# Side-chain replacements in a minibinder for PYRD

The target is the chloroplastic riboflavin biosynthesis protein PYRD from Chlorophyta.

Target sequence: MVAAGPRARGPRGTTRACQAQASPGGSHEAQMMRKALGLAERARGKTHPNPMVGCVIVRDGQVIGEGFHPAAGQPHAEVFALRAAGNKAEGATAYVTLEPCNHYGRTPPCSLALVTAGVSRVVVGMEDPNPLVSGTGIQTLKDNGIEVVVGVEEEACRELNVDFIERMMQERESGE

Starting binder sequence: MITFKNSHEEAEEAIRKAIEEHPDEDFHVSDDGRLWPVLDRDEDDEIVDGMNIYIDSDGDSHLLFFEVN

Folding the sequences together gives this model.
Amino acid sequence: MVAAGPRARGPRGTTRACQAQASPGGSHEAQMMRKALGLAERARGKTHPNPMVGCVIVRDGQVIGEGFHPAAGQPHAEVFALRAAGNKAEGATAYVTLEPCNHYGRTPPCSLALVTAGVSRVVVGMEDPNPLVSGTGIQTLKDNGIEVVVGVEEEACRELNVDFIERMMQERESGE
Amino acid sequence: MITFKNSHEEAEEAIRKAIEEHPDEDFHVSDDGRLWPVLDRDEDDEIVDGMNIYIDSDGDSHLLFFEVN
């Protein structure tokens, strides 16, 4: 009878053969936001004074709707994506490159559209750089029980709209 | 003929009225600010379907999809 101690297998099993570091860009959320960025890019040069915005709607791991803001005066990206998704958007996740707008005007308030569609989660690339409205769209989503994640691919989302951000910063200096 | 894929009688009537009164617009906010039709058109500029956000008389929002047959 040999009472060999079974404790020879200590924490050495924590050495990982895949010590290669995971790329942040490999996550599903980052991949979907990059898809939204690619959609937004299609409107480069056409949206002034509005920012370029892209949106994808994902349900059960599948893209069920895509959209981008094609020009000033046209509906926003979220509206096109929701229209493409149809009634399947309930419970889905929306990936949007810029915080959904919260104001009533000639275009639908995108926060209202997302709430009304019943999406369960919204992933936002960047907050609206306008300090007068920043955070308001996100707050409306949260107030209606929607989970909100902010900052996925944020640097790329900011780079997309550097001219828009600079203009908002100038207006902040002159207006408050 | 407009066929709604999901049903709400008040919203359906508001949408039909907006299309009748503003047939040439791709996007129209009703005078009371409660309806946002987003329309698709074919290459002959005829409405073929749409998505609408409607705020009903109780203050509840609705998202309706329709086709024109």

Every structure here is computed, and every binding outcome is a prediction rather than a measurement.

## The binder's fourth strand and position 29

Trial 1, p.Phe65Tyr, adds a hydroxyl to an aromatic ring on the binder's fourth strand. The starting design, which is the incumbent until bettered, has no reliable placement on the target, so Phe65 has no assignable partners. If this replacement is made, the incumbent is predicted to remain the better binder. The variant cannot be placed reliably either, so contacts do not explain the result.

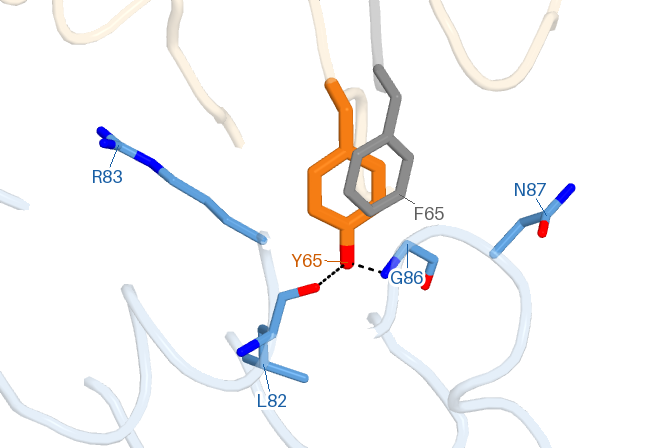
The p.Phe65Tyr site, with the old side chain gray, the new one orange, and target Leu82, Arg83, Gly86 and Asn87 blue. In every panel, a dashed line is a polar contact in that particular model; a bond that most other predictions lack is treated as absent in the text.

Trial 2, p.Leu63Glu, puts a carboxylate on the same strand, replacing a leucine whose partners are likewise unknown. Relative to the incumbent, it is predicted to disfavor complex formation. The docking stays uncertain, although one possibility is that this position tolerates charge poorly.

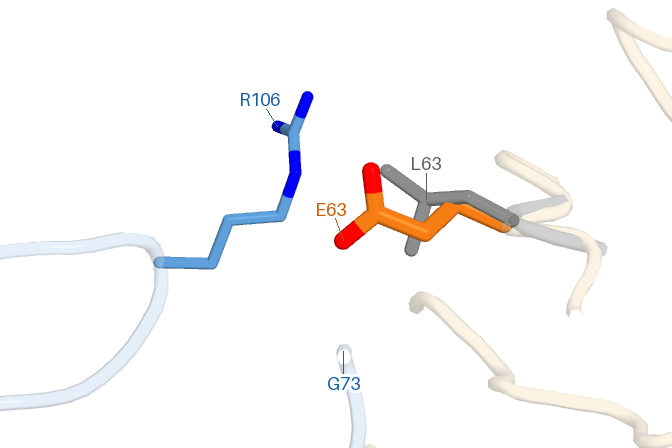
The p.Leu63Glu site with target Gly73 and Arg106, the old binder superposed on the new pose.

Trial 3, p.Val29His, exchanges a small hydrophobic loop residue, also without assignable contacts, for a polar ring. The predicted affinity trails that of the incumbent. No dependable binding geometry emerges to suggest why.

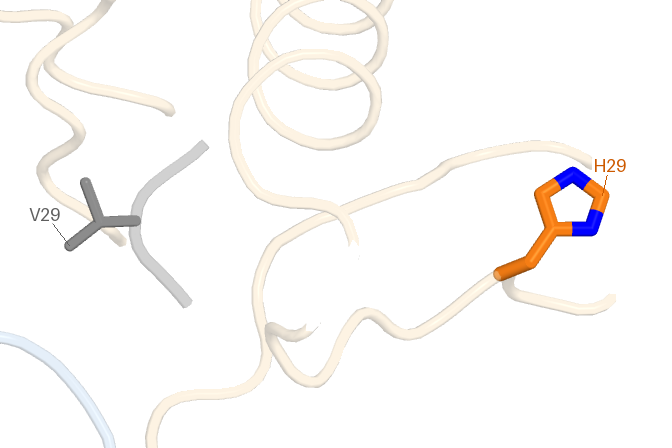
The p.Val29His site, with the old binder superposed on the new pose and no target residue near enough to draw.

Trial 4, p.Leu63Met, replaces the branched leucine, its partners still undefined, with a flexible, unbranched side chain. The binder carrying it is predicted to outperform the incumbent and takes its place. The complex now has a credible geometry, with binder Met63 resting against target Ala113, Thr116 and Ala117. Methionine probably adapts well to these small helical residues while keeping the hydrophobic character that glutamate lacks.

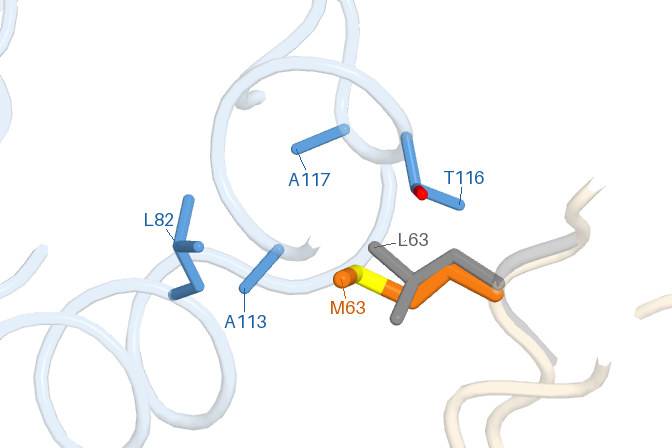
The p.Leu63Met site with target Leu82, Ala113, Thr116 and Ala117.

## The binder's loops and position 65

Trial 5, p.Phe27His, alters a binder loop residue that lies against target Gln74 and Pro75. If it goes ahead, the incumbent is expected to be the better binder by far. The variant loses its well-defined placement, suggesting that the smaller, more polar imidazole cannot reproduce the packing of a phenyl ring against proline.

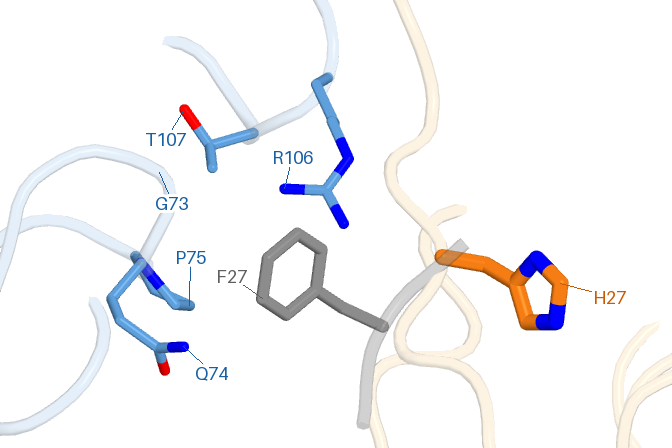
The p.Phe27His variant overlaid on the earlier pose, with target Gln74, Pro75, Arg106 and Thr107.

Trial 6, p.Lys5Leu, removes the charge from a binder loop residue that has no persistent contact with the target. Relative to the incumbent, it strongly disfavors modelled complex formation. The binder's position becomes uncertain, which no lost lysine contact explains. Leucine may simply be unsuited to a site facing water.

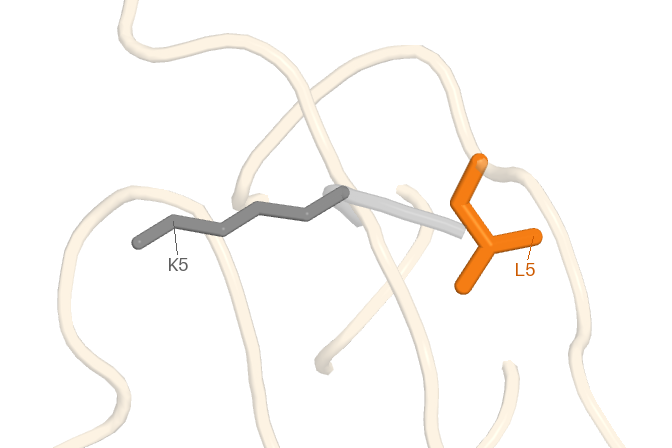
The p.Lys5Leu variant overlaid on the earlier pose, with no target residue close enough to draw.

Trial 7 applies p.Phe65Tyr to the Met63 design, in which binder Phe65 lies against target Gly86 and Asn87. The predicted affinity far exceeds that of the incumbent, and the replacement is kept. Tyr65 preserves the packing and adds a hydrogen bond to the backbone of target Gly86. Elsewhere, binder Met51 gains contact with target Val79, while binder Val38 parts from target Arg83. The same replacement is unfavorable in trial 1, so the hydroxyl plausibly helps only once Met63 has seated the strand. A replacement's value can depend on its background.

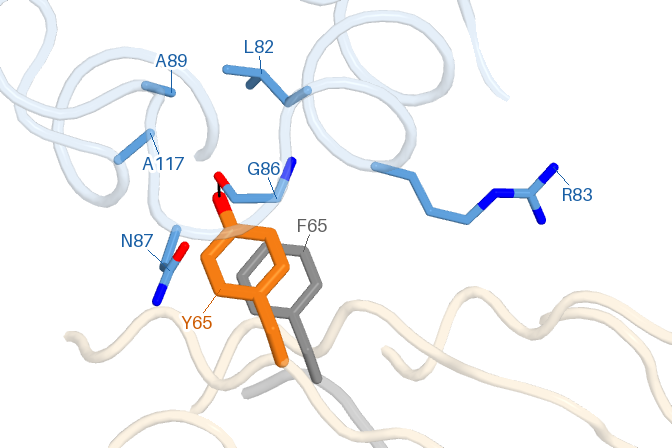
The p.Phe65Tyr site with target Leu82, Arg83, Gly86, Asn87, Ala89 and Ala117.

Trial 8 repeats p.Lys5Leu in the Tyr65 design, where binder Lys5 just grazes target Asn87. This variant is predicted to underperform the incumbent by a wide margin. Again there is no trustworthy docking. So faint a contact hardly accounts for the loss, and lysine may instead matter to the binder's own fold or surface charge.

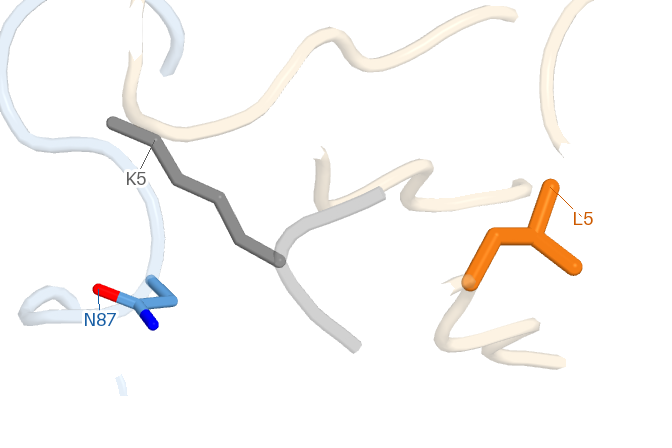
The p.Lys5Leu variant overlaid on the earlier pose, with target Asn87.

Trial 9, p.Glu25Lys, reverses the charge of a binder loop residue that forms a salt bridge with target Arg106. If the reversal is made, the incumbent is predicted to bind far better than the variant. Lys25 finds no lasting partner on the target. The likely cause is that attraction to the arginine gives way to repulsion between positive charges.

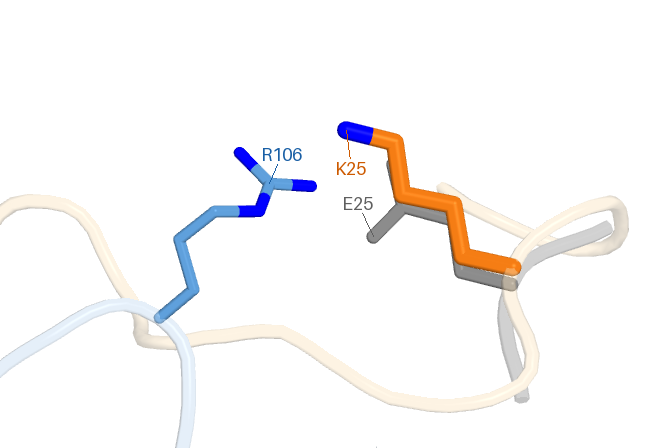
The p.Glu25Lys site with target Arg106.

## The surfaces around target Pro108 and Pro75

Trial 10, p.Val38Ile, enlarges a residue on the binder's second strand that touches target Val79 and Pro108. Relative to the incumbent, it is predicted to favor complex formation, and it is carried forward. Ile38 has the same partners, so no new contact explains the gain. Isoleucine retains the beta branching that suits a strand, and its extra carbon may fill this hydrophobic space more snugly.

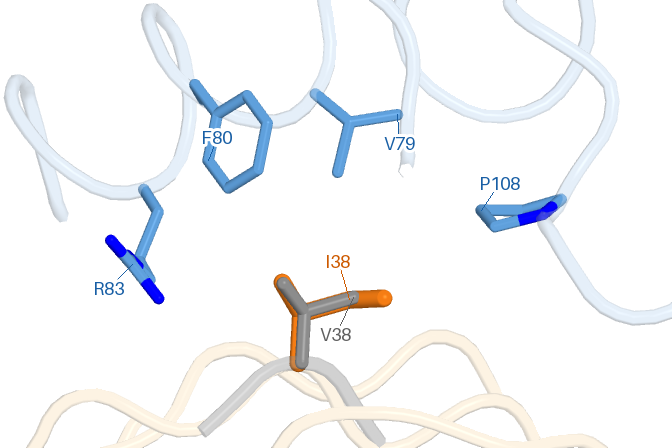
The p.Val38Ile site with target Val79, Phe80, Arg83 and Pro108.

Trial 11, p.Phe27Tyr, adds a hydroxyl to binder Phe27, which now contacts target Gln74, Pro75 and Thr107 and hydrogen-bonds through its backbone to target Arg106. The computed affinity falls far below that of the incumbent. Tyr27 stays against Gln74 and Pro75 but loses Thr107 and the hydrogen bond, and the salt bridge from binder Glu25 to Arg106 also disappears. Accommodating the hydroxyl probably displaces the loop, in contrast to the same chemical change at position 65.

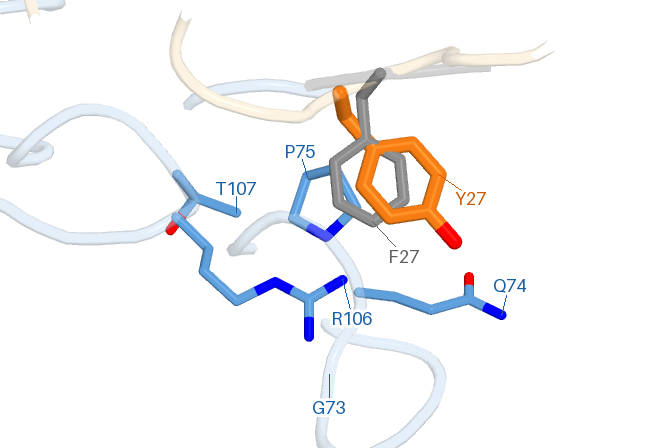
The p.Phe27Tyr site with target Gly73, Gln74, Pro75, Arg106 and Thr107.

Trial 12, p.Phe27Met, substitutes a flexible chain for the same ring amid target Gln74, Pro75 and Thr107. The resulting binder is predicted to fall far short of the incumbent. Met27 touches Pro75 and Thr107 but gives up Gln74 and the backbone hydrogen bond to target Arg106, while binder Met51 loses target Val79. Together with histidine and tyrosine, this suggests that the site needs the size and flat, nonpolar shape of phenylalanine.

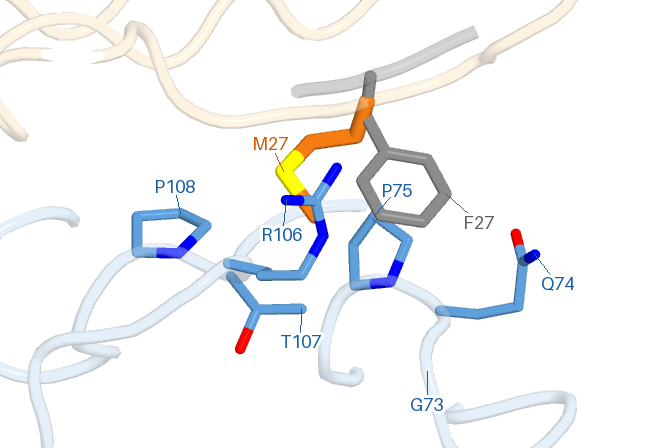
The p.Phe27Met site with target Gln74, Pro75, Arg106, Thr107 and Pro108.

## The target's Arg83 helix and adjoining loop

Trial 13, p.Asp40Ile, makes a second-strand position hydrophobic where binder Asp40 lies against target Arg83 and forms a salt bridge with it. If it goes ahead, the incumbent is expected to remain much the stronger binder. The variant has no reliable placement. Although isoleucine generally suits strands, it cannot pair with the arginine's charge, and that pairing appears to help anchor the binder.

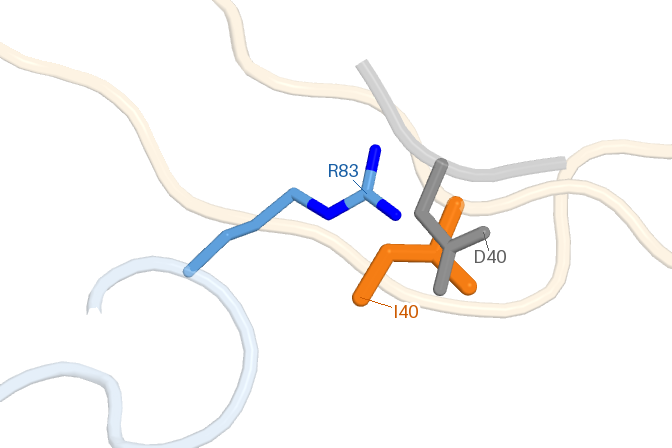
The p.Asp40Ile variant overlaid on the earlier pose, with target Arg83.

Trial 14, p.Tyr65Gln, puts an amide in place of the binder tyrosine that covers target Gly86 and Asn87 and bonds to the Gly86 backbone. Relative to the incumbent, it is predicted to disfavor complex formation strongly. Gln65 retains only packing against Gly86. Binder Ile55 gains target Tyr104 and Leu112, but binder Ile38, Met51 and Ile53 lose target Pro108, Val79 and Leu112, respectively. Hydrogen-bonding ability alone seems insufficient without the ring's reach and rigidity.

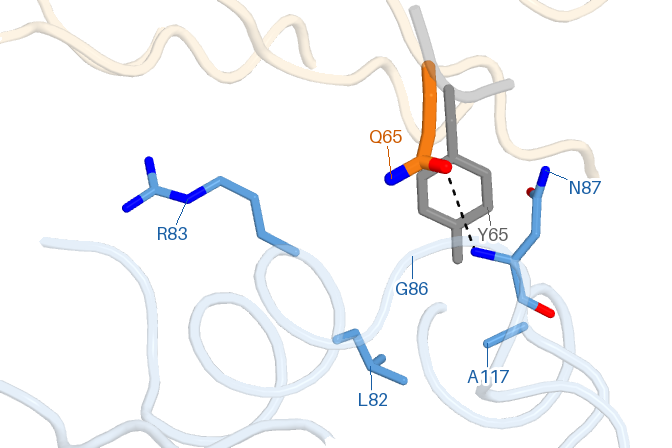
The p.Tyr65Gln site with target Leu82, Arg83, Gly86, Asn87 and Ala117.

Trial 15, p.Met51Phe, introduces a ring on the binder's third strand, where methionine nestles against target Val79, Leu82 and Arg83. The modelled affinity trails far behind that of the incumbent. Phe51 keeps Val79 and Arg83 but loses Leu82. Binder Ile55 gains target Leu112, yet binder Glu25 loses its salt bridge, and binder Ile38 and Asp40 no longer pack against target Pro108 and Arg83, respectively. The rigid ring probably shifts the binder across the site.

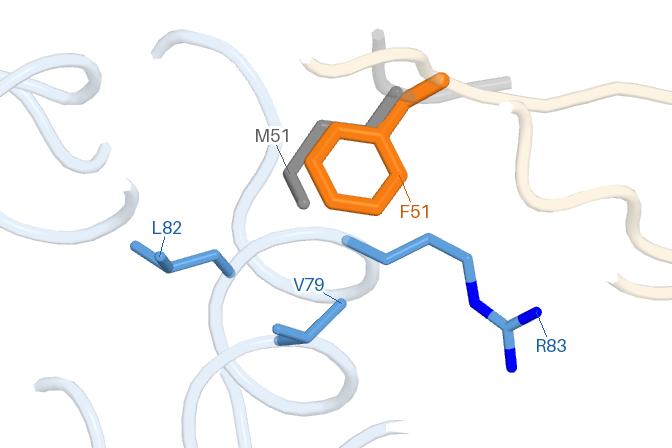
The p.Met51Phe site with target Val79, Leu82 and Arg83.

## The interface as a whole

The best design is that of trial 10, carrying p.Val38Ile/p.Leu63Met/p.Phe65Tyr. Its interface is confidently modelled, and it is predicted to bind far better than the starting design.

Final binder sequence: MITFKNSHEEAEEAIRKAIEEHPDEDFHVSDDGRLWPILDRDEDDEIVDGMNIYIDSDGDSHMLYFEVN

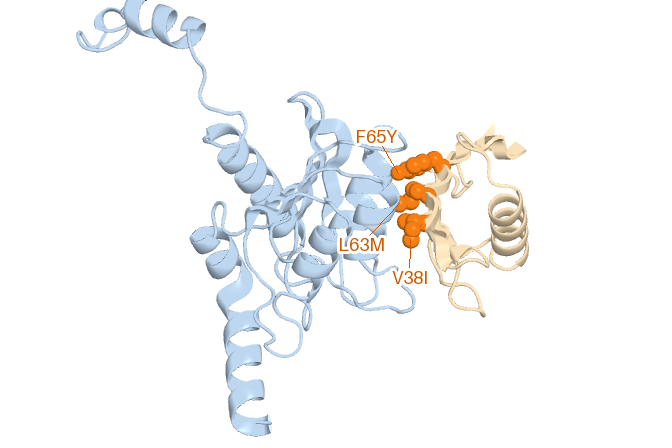
The final complex, with the target pale blue, the binder pale orange, and side chains that differ from the start as orange spheres.

The predictions favor closely fitted hydrophobic side chains against the target's helices: flexible methionine at binder position 63 for target Ala113, Thr116 and Ala117, methionine at 51 for Val79, Leu82 and Arg83, and isoleucine at 38 between Val79 and the loop residue Pro108. Against the target's loops they favor particular rings, with phenylalanine at binder position 27 beside Pro75 and, given Met63, tyrosine at 65 reaching the Gly86 backbone. Acidic residues at binder positions 25 and 40 complement target Arg106 and Arg83.

Other modelled contacts remain untested by replacement. Binder Trp36 and Ile53 lie against the target surface around Pro108 and Leu112, binder Ser61 hydrogen-bonds to target Thr116, and the backbone of binder Leu39 bonds to target Arg83.

The predictions argue against reversing the binder's charge at 25, making 5 or 40 hydrophobic, placing phenylalanine at 51 or glutamine at 65, and exchanging Phe27 even for its close relative tyrosine. Histidine at 29 and glutamate at 63 are also disfavored, though the evidence comes only from the uncertainly placed starting design.